# Mutating a nanobody against a BamD-like protein

The target is an outer membrane lipoprotein BamD-like domain-containing protein from Planctomycetota.

Target sequence: MVLEKHDYKTSSTKLKSVVDKYPKSGIAPEAQYWLGVSEYKATHNVDALLNAWRKIMNDYPNSIWADKVSFAF

Starting nanobody: QVQLQESGGGLVQPGGSLRLSCAASGSSIRINFVGWYRQAPGKQREPVAISYTSGSTSYAEPVKGRFTISRDNAQNKVYLQMNSLKPEDTAVYYCWLFDLEDFTASWGQGTQVTVSS

Predicted complex (target, then binder):
């Protein structure tokens, strides 16, 4: 998935839809990662980023995306 | 370009203390995650302490209660106070910054800490 330069709120909506509709798909961990990034860029709220990434650790612990965010915990 | 320069490492006896310092340039630590990692010989680099922009901190279990991370946002410096040092704390310690604008990590060169009788 590709983040658009100026439209982080729309990107958040699309990424959340992917995770909500296809939570067991192979792309869901990556979508959750970019959802965290997109929400942070839209709001500058660090907790939004960390909460989104913690869901990766909880829901997709064997994914390489869990490894990618583990530095933050 | 972010640059991180550690200092304060050295040789210390068990039970001793050291204070590591990290001077950052090229980015403000105030708006970014900063922290300390370490790498012992033959092991993977591991997190030691992280300071989040919210003011909260995270510590690896082996160092809780003994190590304290702090920052000086005005001088753009990060510190690690290491107390009650043990031989198993022997490692190269790396200052680390995670840039929240581009989601990239930057690392210092590392400073050696050796805890030995």
């Amino acid at each position: 998935m590709v983040l658009e330069k100026h439209d982080y709120k729309t990107s958040s909506t699309k990424l959340k839809s992917v995770v909500d509709k296809y939570p067991k798909s192979g792309i869901a961990p990556e979508a959750q990662y970019w959802l965290g990034v997109s929400e942070y860029k839209a709001t500058h709220n660090v907790d939004a980023l960390l909460n989104a990434w913690r869901k990766i650790m909880n829901d997709y612990p064997n994914s390489i995306w869990a490894d990618k965010v583990s530095f933050a915990f | 370009q972010v640059q991180l320069q550690e200092s304060g490492g050295g040789l210390v006896q068990p039970g001793g203390s050291l204070r590591l310092s990290c001077a950052a340039s090229g980015s403000s630590i105030r708006i970014n995650f900063v922290g300390w990692y370490r790498q012992a010989p033959g092991k993977q680099r591991e997190p030691v302490a992280i300071s989040y922009t919210s003011g909260s901190t995270s510590y690896a279990e082996p160092v809780k209660g003994r190590f304290t991370i702090s920052r000086d946002n005005a001088q753009n410096k990060v510190y690690l106070q290491m107390n009650s040092l043990k031989p198993e704390d022997t490692a190269v310690y790396y200052c680390w910054l995670f840039d929240l604008e581009d989601f990239t990590a930057s690392w210092g060169q590392g400073t050696q800490v050796t805890v030995s009788s």

All structures and effects on binding described here are predicted by computation, and none is measured in a laboratory.

## Round 1: F33Y, L100V and F103T

Q: With residues numbered sequentially along each chain, what do F33Y in the nanobody's CDR1 loop and L100V and F103T in CDR3 do?

A: They make a poorer predicted binder. The mutations add a hydroxyl to one ring and shrink two hydrophobic side chains. Neither this variant nor the starting design is placed reliably on the target, so contacts cannot explain the difference. The starting design stays.

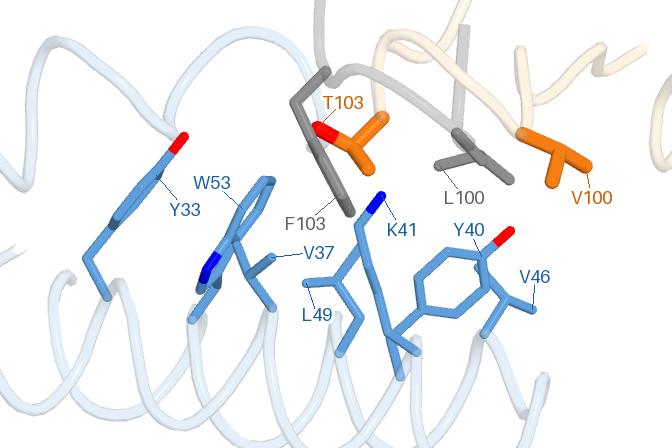
F103T and L100V, with old side chains in gray, new ones in orange and target residues, including Tyr40, Lys41 and Trp53, in blue. In every panel, a dashed line is a polar contact in that particular model; the text follows the consensus of the predictions, so the two can differ.

## Round 2: F33G and F103K

Q: What if the same two phenylalanines change through F33G and F103K?

A: The variant is predicted to bind more weakly and is dropped. Glycine removes one aromatic side chain, and lysine replaces the other with a flexible, charged one. Losing hydrophobic surface may matter, but again there are no dependable contacts to compare.

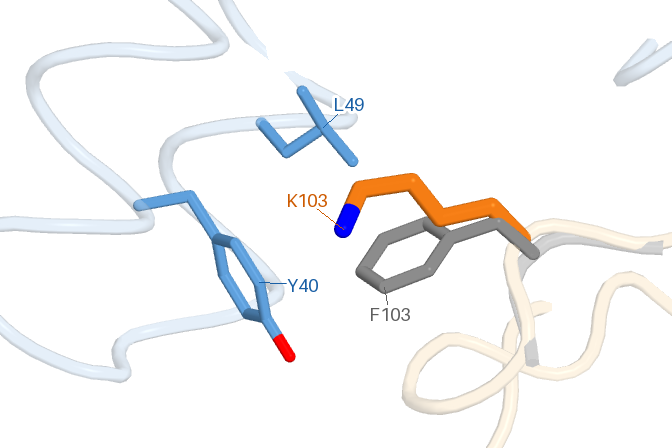
F103K near target Tyr40 and Leu49, with the old binder laid onto the new pose.

## Round 3: S54D

Q: How does S54D, which adds a negative charge to CDR2, fare?

A: It is predicted to be helpful and is carried forward. The nanobody now has a well-defined position, with its Asp54 against target Val46. The contacts do not explain why: aspartate is no natural partner for valine, and it lies near the like charge of target Asp47.

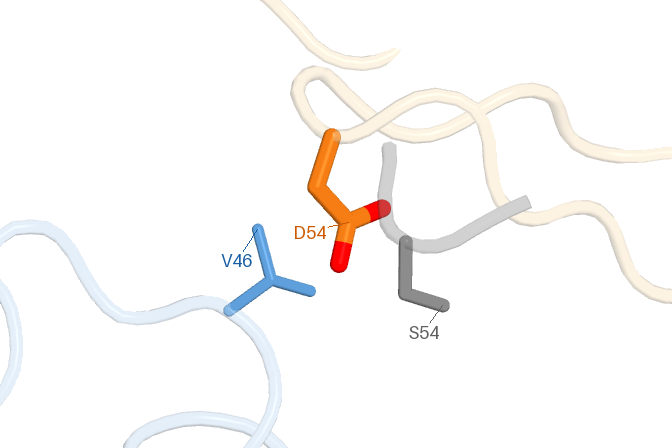
S54D beside target Val46.

## Round 4: F33I and E101Y

Q: What follows from adding F33I in CDR1 and E101Y in CDR3?

A: The result is a far poorer predicted binder and is discarded. In the best design so far, binder Phe33 rests against target Val46, Leu49 and Phe71, while binder Glu101 forms a salt bridge with target Lys41. The variant has no reliable placement. Isoleucine may cover that hydrophobic patch less well, and tyrosine lacks the charge for the bridge, but their effects cannot be separated.

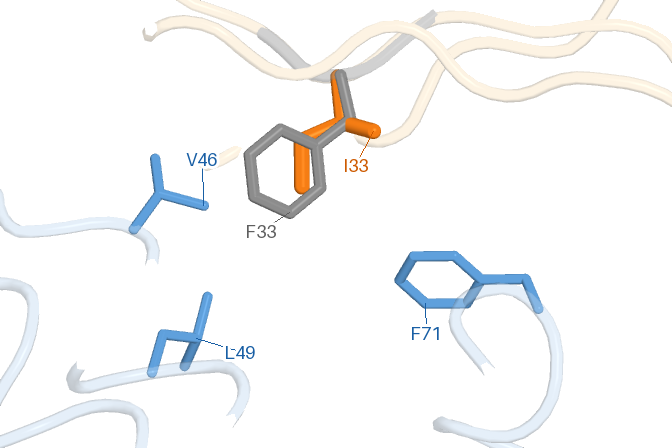
F33I among target Val46, Leu49 and Phe71, with the variant laid onto the earlier design's pose.

## Round 5: D54Y

Q: How does an aromatic side chain in CDR2, through D54Y, compare with the aspartate?

A: It is predicted to be harmful, so Asp54 stays. Tyrosine removes the like charge near target Asp47 and could offer target Val46 more surface, yet the complex becomes uncertain. Aspartate may instead help by favoring a suitable loop shape.

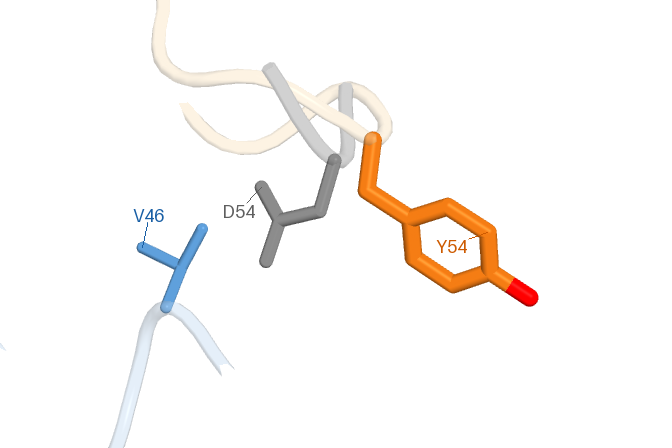
D54Y next to target Val46.

## Round 6: Y52W and T53R

Q: What happens when Y52W and T53R enlarge two neighboring CDR2 residues?

A: The nanobody is predicted to bind much more weakly, and neither is kept. Binder Tyr52 lies against target Val46 and Leu50, while binder Thr53 only grazes target Tyr40 and Val46. After the change, no clear binding position remains. The larger ring may fit badly, or arginine's bulk and charge may not suit this largely nonpolar surface.

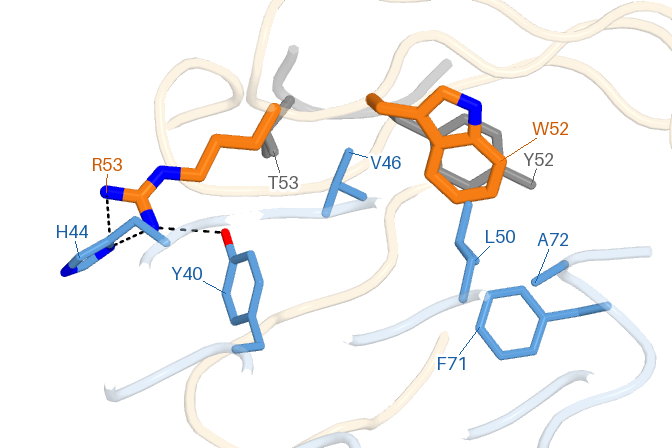
Y52W and T53R with target residues including Tyr40, Val46 and Leu50.

## Round 7: F33A and Y52D

Q: What comes of F33A in CDR1 together with Y52D in CDR2?

A: This pair gives a poorer predicted binder and is set aside. The binder's Phe33 and Tyr52 together cover target Val46, Leu49, Leu50 and Phe71, and without them its placement is unreliable. Alanine is plausibly too short to reach this patch, and aspartate would be costly to bury there.

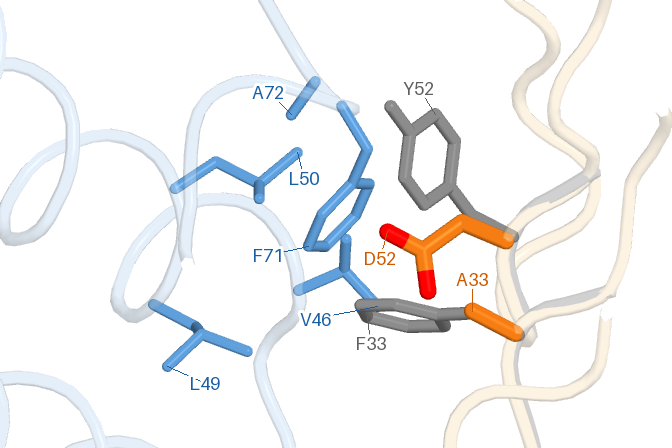
Y52D and F33A near target Val46, Leu49, Leu50 and Phe71, with the variant laid onto the earlier design's pose.

## Round 8: V34M and D54G

Q: How do V34M in CDR1 and D54G in CDR2 affect the design?

A: Together they are predicted to be harmful and are not kept. Binder position 34 has no lasting target contact with either side chain, and Gly54 gives up the contact with target Val46. Elsewhere, binder Phe33 trades target Phe71 for Leu50, and binder Tyr52 leaves target Val46. Binder Tyr37 gains a hydrogen bond to the target's Phe71 backbone, and binder Ile50 meets target Ala72, but these gains apparently do not compensate. Glycine may loosen CDR2.

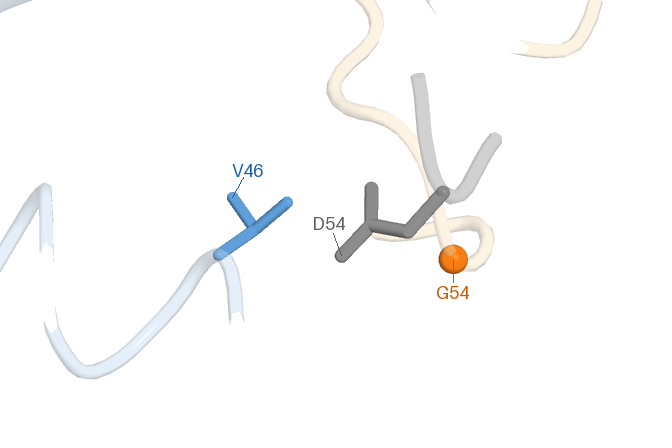
D54G beside target Val46.

## Round 9: S58N and A105W

Q: What is the effect of S58N in CDR2 with A105W in CDR3?

A: The variant is predicted to bind more tightly and becomes the best design so far. Binder Ser58 only brushes target Phe71 and Ala72, whereas the longer Asn58 hydrogen-bonds to the backbone of target Phe73. Binder Trp105 reaches target Phe71, where alanine makes no lasting contact. Hydrogen bonds also appear from binder Tyr52 to the target's Ala72 backbone and between the binder's Glu101 backbone and target Lys41. The added reach of either mutation could account for the gain.

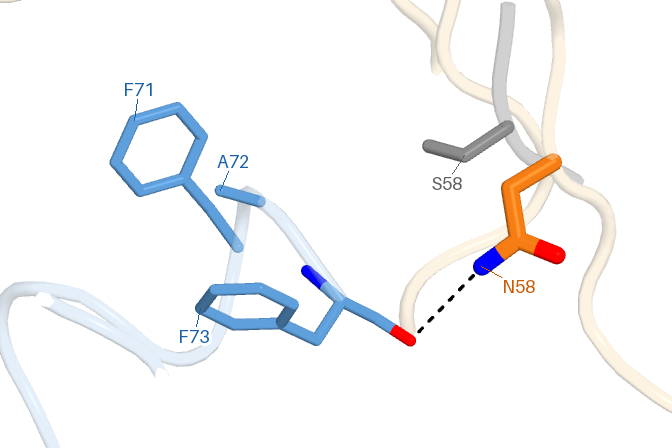
S58N with target Phe71, Ala72 and Phe73.

## Round 10: F98L and T104E

Q: How does the design respond to F98L and T104E, both in CDR3?

A: It becomes a better predicted binder, and both are carried forward. Binder Phe98 contacts target Trp53 and Phe71, while the smaller Leu98 keeps only Trp53. Binder position 104 makes no stable contact before or after. Binder Phe33 also loses target Phe71, but binder Tyr37, Trp96 and Ile50 now meet target Phe71, Ala72 and Phe73, respectively. Leucine may give the target's last residues room to settle, though Glu104 could contribute indirectly.

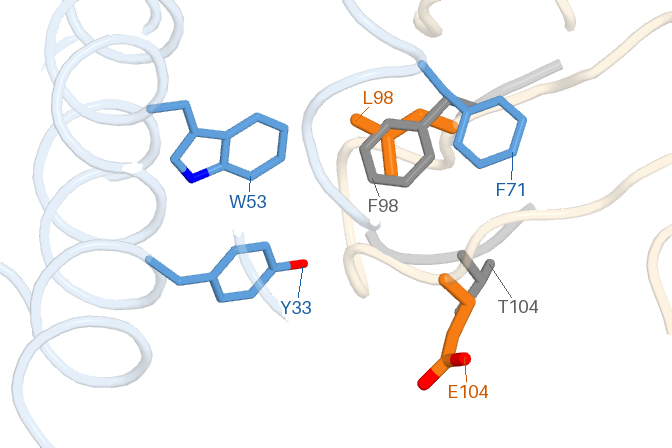
F98L and T104E with target Tyr33, Trp53 and Phe71.

## Round 11: Y52L, T53Y and W105M

Q: What do Y52L and T53Y in CDR2 do alongside W105M in CDR3?

A: They are predicted to be very harmful and are discarded. Leucine cannot make binder Tyr52's hydrogen bond to the target's Ala72 backbone, and methionine lacks the broad ring that binder Trp105 sets against target Phe71 and Ala72. Tyrosine adds bulk where binder Thr53 just skims the target. Any of these may explain why the variant has no settled position.

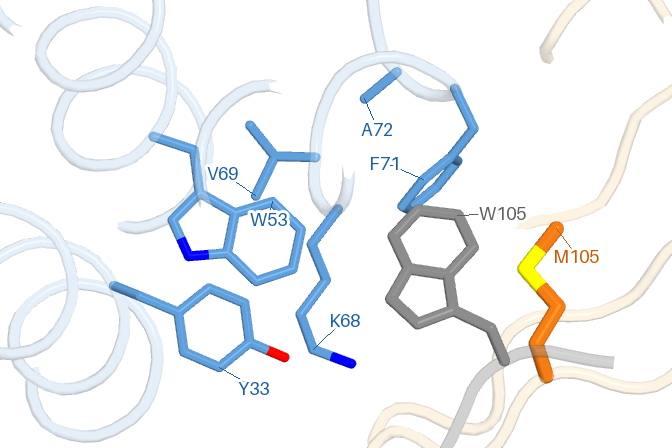
W105M with target residues including Trp53, Phe71 and Ala72.

## Round 12: R30S and I31D

Q: What happens when R30S and I31D make CDR1 more negative?

A: The pair is predicted to be harmless, with no clear gain, so the best design so far stands. Neither position holds a target contact before or after, which probably explains the tolerance for such different chemistry.

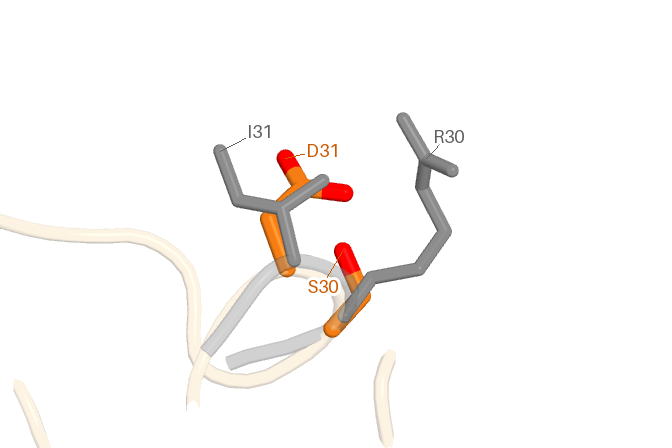
R30S and I31D, with no target residue close enough to draw.

## Round 13: S28I, R30S and V34M

Q: How does the CDR1 combination S28I, R30S and V34M fare?

A: It yields a better predicted binder, and all three are kept. None of these positions contacts the target consistently in either design. However, binder Trp105 gains a hydrogen bond to target Tyr33 and trades target Ala72 for Val69, while binder Asp54 leaves target Val46. An indirect shift in how the nanobody sits is plausible, but no single mutation can take the credit.

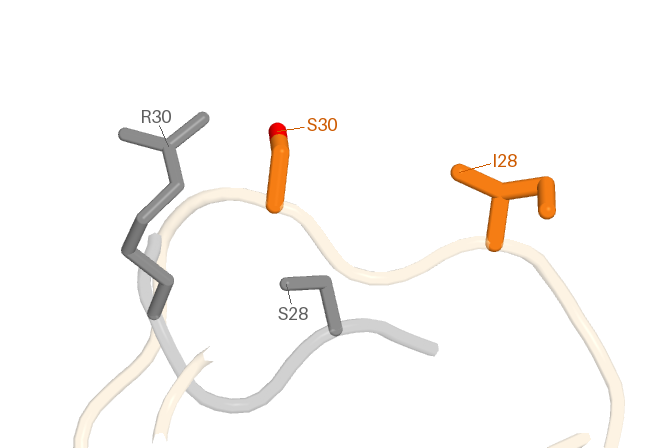
S28I and R30S, with the old binder laid onto the new pose and no target residue near enough to draw.

## Round 14: I29F

Q: What does I29F, a larger hydrophobic residue in CDR1, do?

A: Predicted binding is about the same, and the mutation is not adopted. Neither side chain engages the target steadily. Binder Phe33 picks up target Ala72, showing that an extra contact need not improve a design.

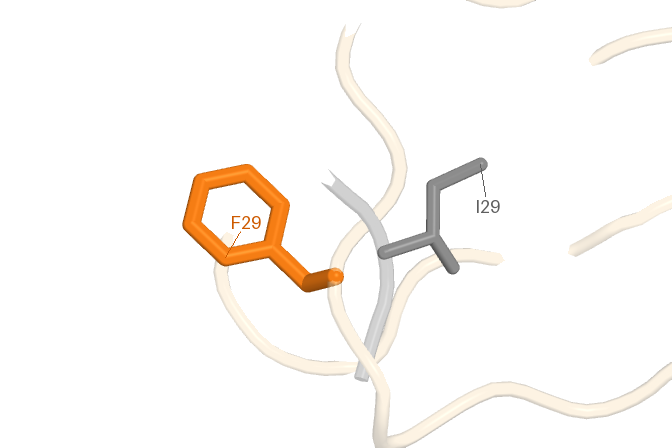
I29F, with no target residue close enough to show.

## Round 15: E101P and F103L

Q: What results from E101P and F103L in CDR3?

A: The variant is predicted to bind far more weakly and is dropped. Binder Phe103 nestles among target Val37, Tyr40, Lys41, Leu49 and Trp53, and the binder's Glu101 backbone hydrogen-bonds to target Lys41. With the mutations, the complex is no longer well defined. Leucine may fill that pocket incompletely, while proline restricts the backbone and may distort the loop.

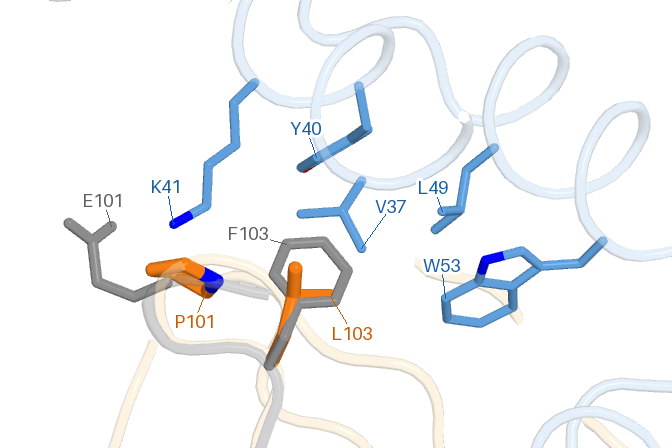
F103L and E101P with target Val37, Tyr40, Lys41, Leu49 and Trp53.

## Round 16: Y52D, W96K and L98G

Q: How do Y52D in CDR2 and W96K and L98G in CDR3 change the design?

A: They make a much poorer predicted binder and are not retained. Binder Tyr52 contacts target Leu50 and the Ala72 backbone, binder Trp96 lies against target Phe71 and Ala72, and binder Leu98 touches target Trp53. The variant cannot be placed reliably, probably because it offers charges and a gap to these hydrophobic partners.

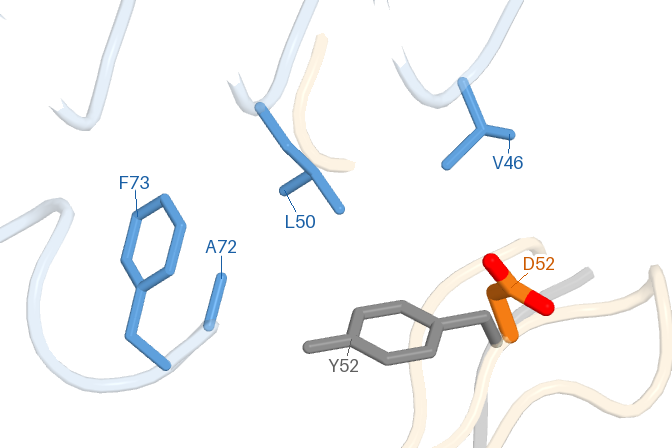
Y52D near target Val46, Leu50, Ala72 and Phe73, with the variant laid onto the earlier design's pose.

## Round 17: I29F, T53N and D102Y

Q: What about one mutation in each CDR: I29F, T53N and D102Y?

A: The set is predicted to be harmless but no real help, and it is not carried forward. Binder position 29 still has no lasting contact, Asn53 grazes target Val46 as threonine does, and Tyr102 loses aspartate's faint touch on target Lys5. These positions appear peripheral. The hydrogen bond between the binder's Leu100 backbone and target Lys41 also disappears, at no evident net cost.

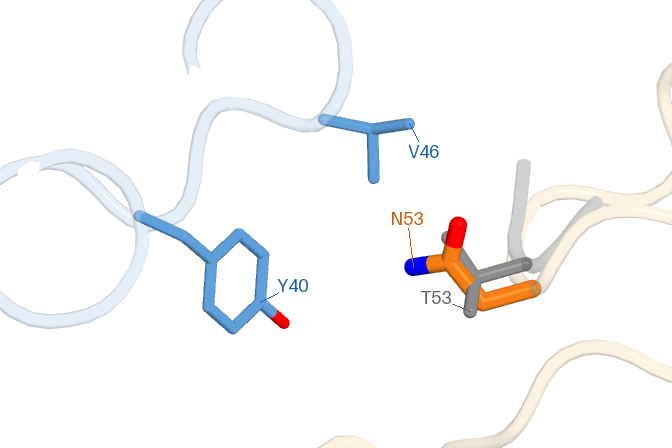
T53N near target Tyr40 and Val46.

## Round 18: W105H

Q: What happens when W105H puts a smaller ring in CDR3?

A: This mutation alone is predicted to be very harmful, so Trp105 stays. The tryptophan hydrogen-bonds to target Tyr33 and fits against target Trp53, Lys68, Val69 and Phe71, whereas the histidine variant has no dependable placement. Histidine can also form hydrogen bonds, so tryptophan's reach and broad nonpolar face are probably what it fails to replace.

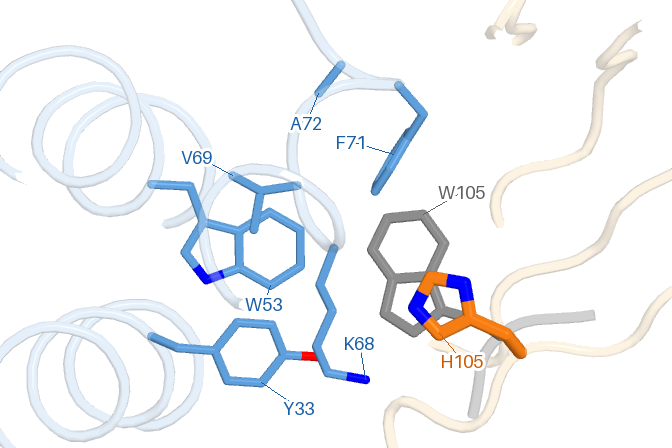
W105H with target residues including Tyr33, Trp53, Val69 and Phe71.

## Round 19: D54S, L98D and W105D

Q: What follows when D54S restores the CDR2 serine while L98D and W105D add acids to CDR3?

A: The nanobody is predicted to bind much more weakly, and the mutations are discarded. Binder Asp54 has no stable contact by now, but binder Leu98 and Trp105 both lean on target Trp53. The variant loses its defined position, plausibly because short, charged side chains suit that aromatic surface poorly. A contribution from D54S cannot be excluded.

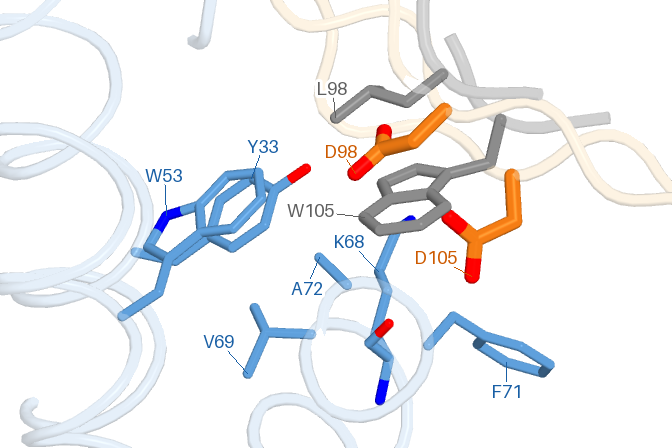
W105D and L98D near target Tyr33, Trp53 and Phe71, with the variant laid onto the earlier design's pose.

## The design with S28I, R30S, V34M, S54D, S58N, F98L, T104E and A105W

The best design overall comes from round 13. It is a far better predicted binder than the start, and its interface is modelled with confidence.

Final nanobody: QVQLQESGGGLVQPGGSLRLSCAASGSIISINFMGWYRQAPGKQREPVAISYTDGSTNYAEPVKGRFTISRDNAQNKVYLQMNSLKPEDTAVYYCWLLDLEDFEWSWGQGTQVTVSS

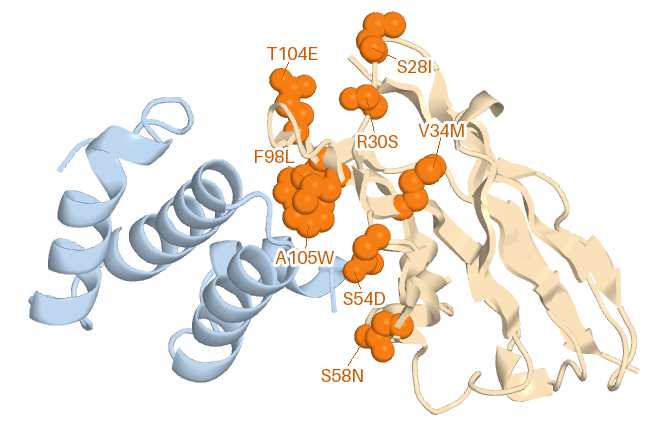
The final complex, with the target in pale blue, the binder in pale orange and side chains that differ from the start as orange spheres.

## What this target wants from a binder

The predictions favor large aromatic side chains on the target's hydrophobic helical surface. In CDR3, Phe103 fills the pocket lined by target Val37, Tyr40, Lys41, Leu49 and Trp53. Binder Trp105 spans target Trp53 and Phe71 and hydrogen-bonds to target Tyr33, and a lone mutation supports its importance. Binder Phe33, Tyr52 and Trp96 extend the coverage to target Val46, Leu50 and Ala72, although evidence for them, as for Phe103, comes from combined mutations. At binder position 98, leucine is enough.

Around this core, the modelled backbones of binder Leu100 and Glu101 hydrogen-bond to target Lys41, and binder Ile50 meets target Ala72 and Phe73. The nanobody's framework also takes part: Tyr37, Arg45 and Trp107 gather around target Phe71, with Arg45 forming a salt bridge to target Asp67. At binder position 54, aspartate is favored over serine and tyrosine for reasons the contacts do not reveal.

The predictions disfavor shrinking the aromatic residues at binder positions 33, 52, 96, 103 and 105, placing charges in the hydrophobic core, or enlarging positions 52 and 53 together. They leave more freedom at binder positions 29 to 31 and 102, which make little or no contact with the target.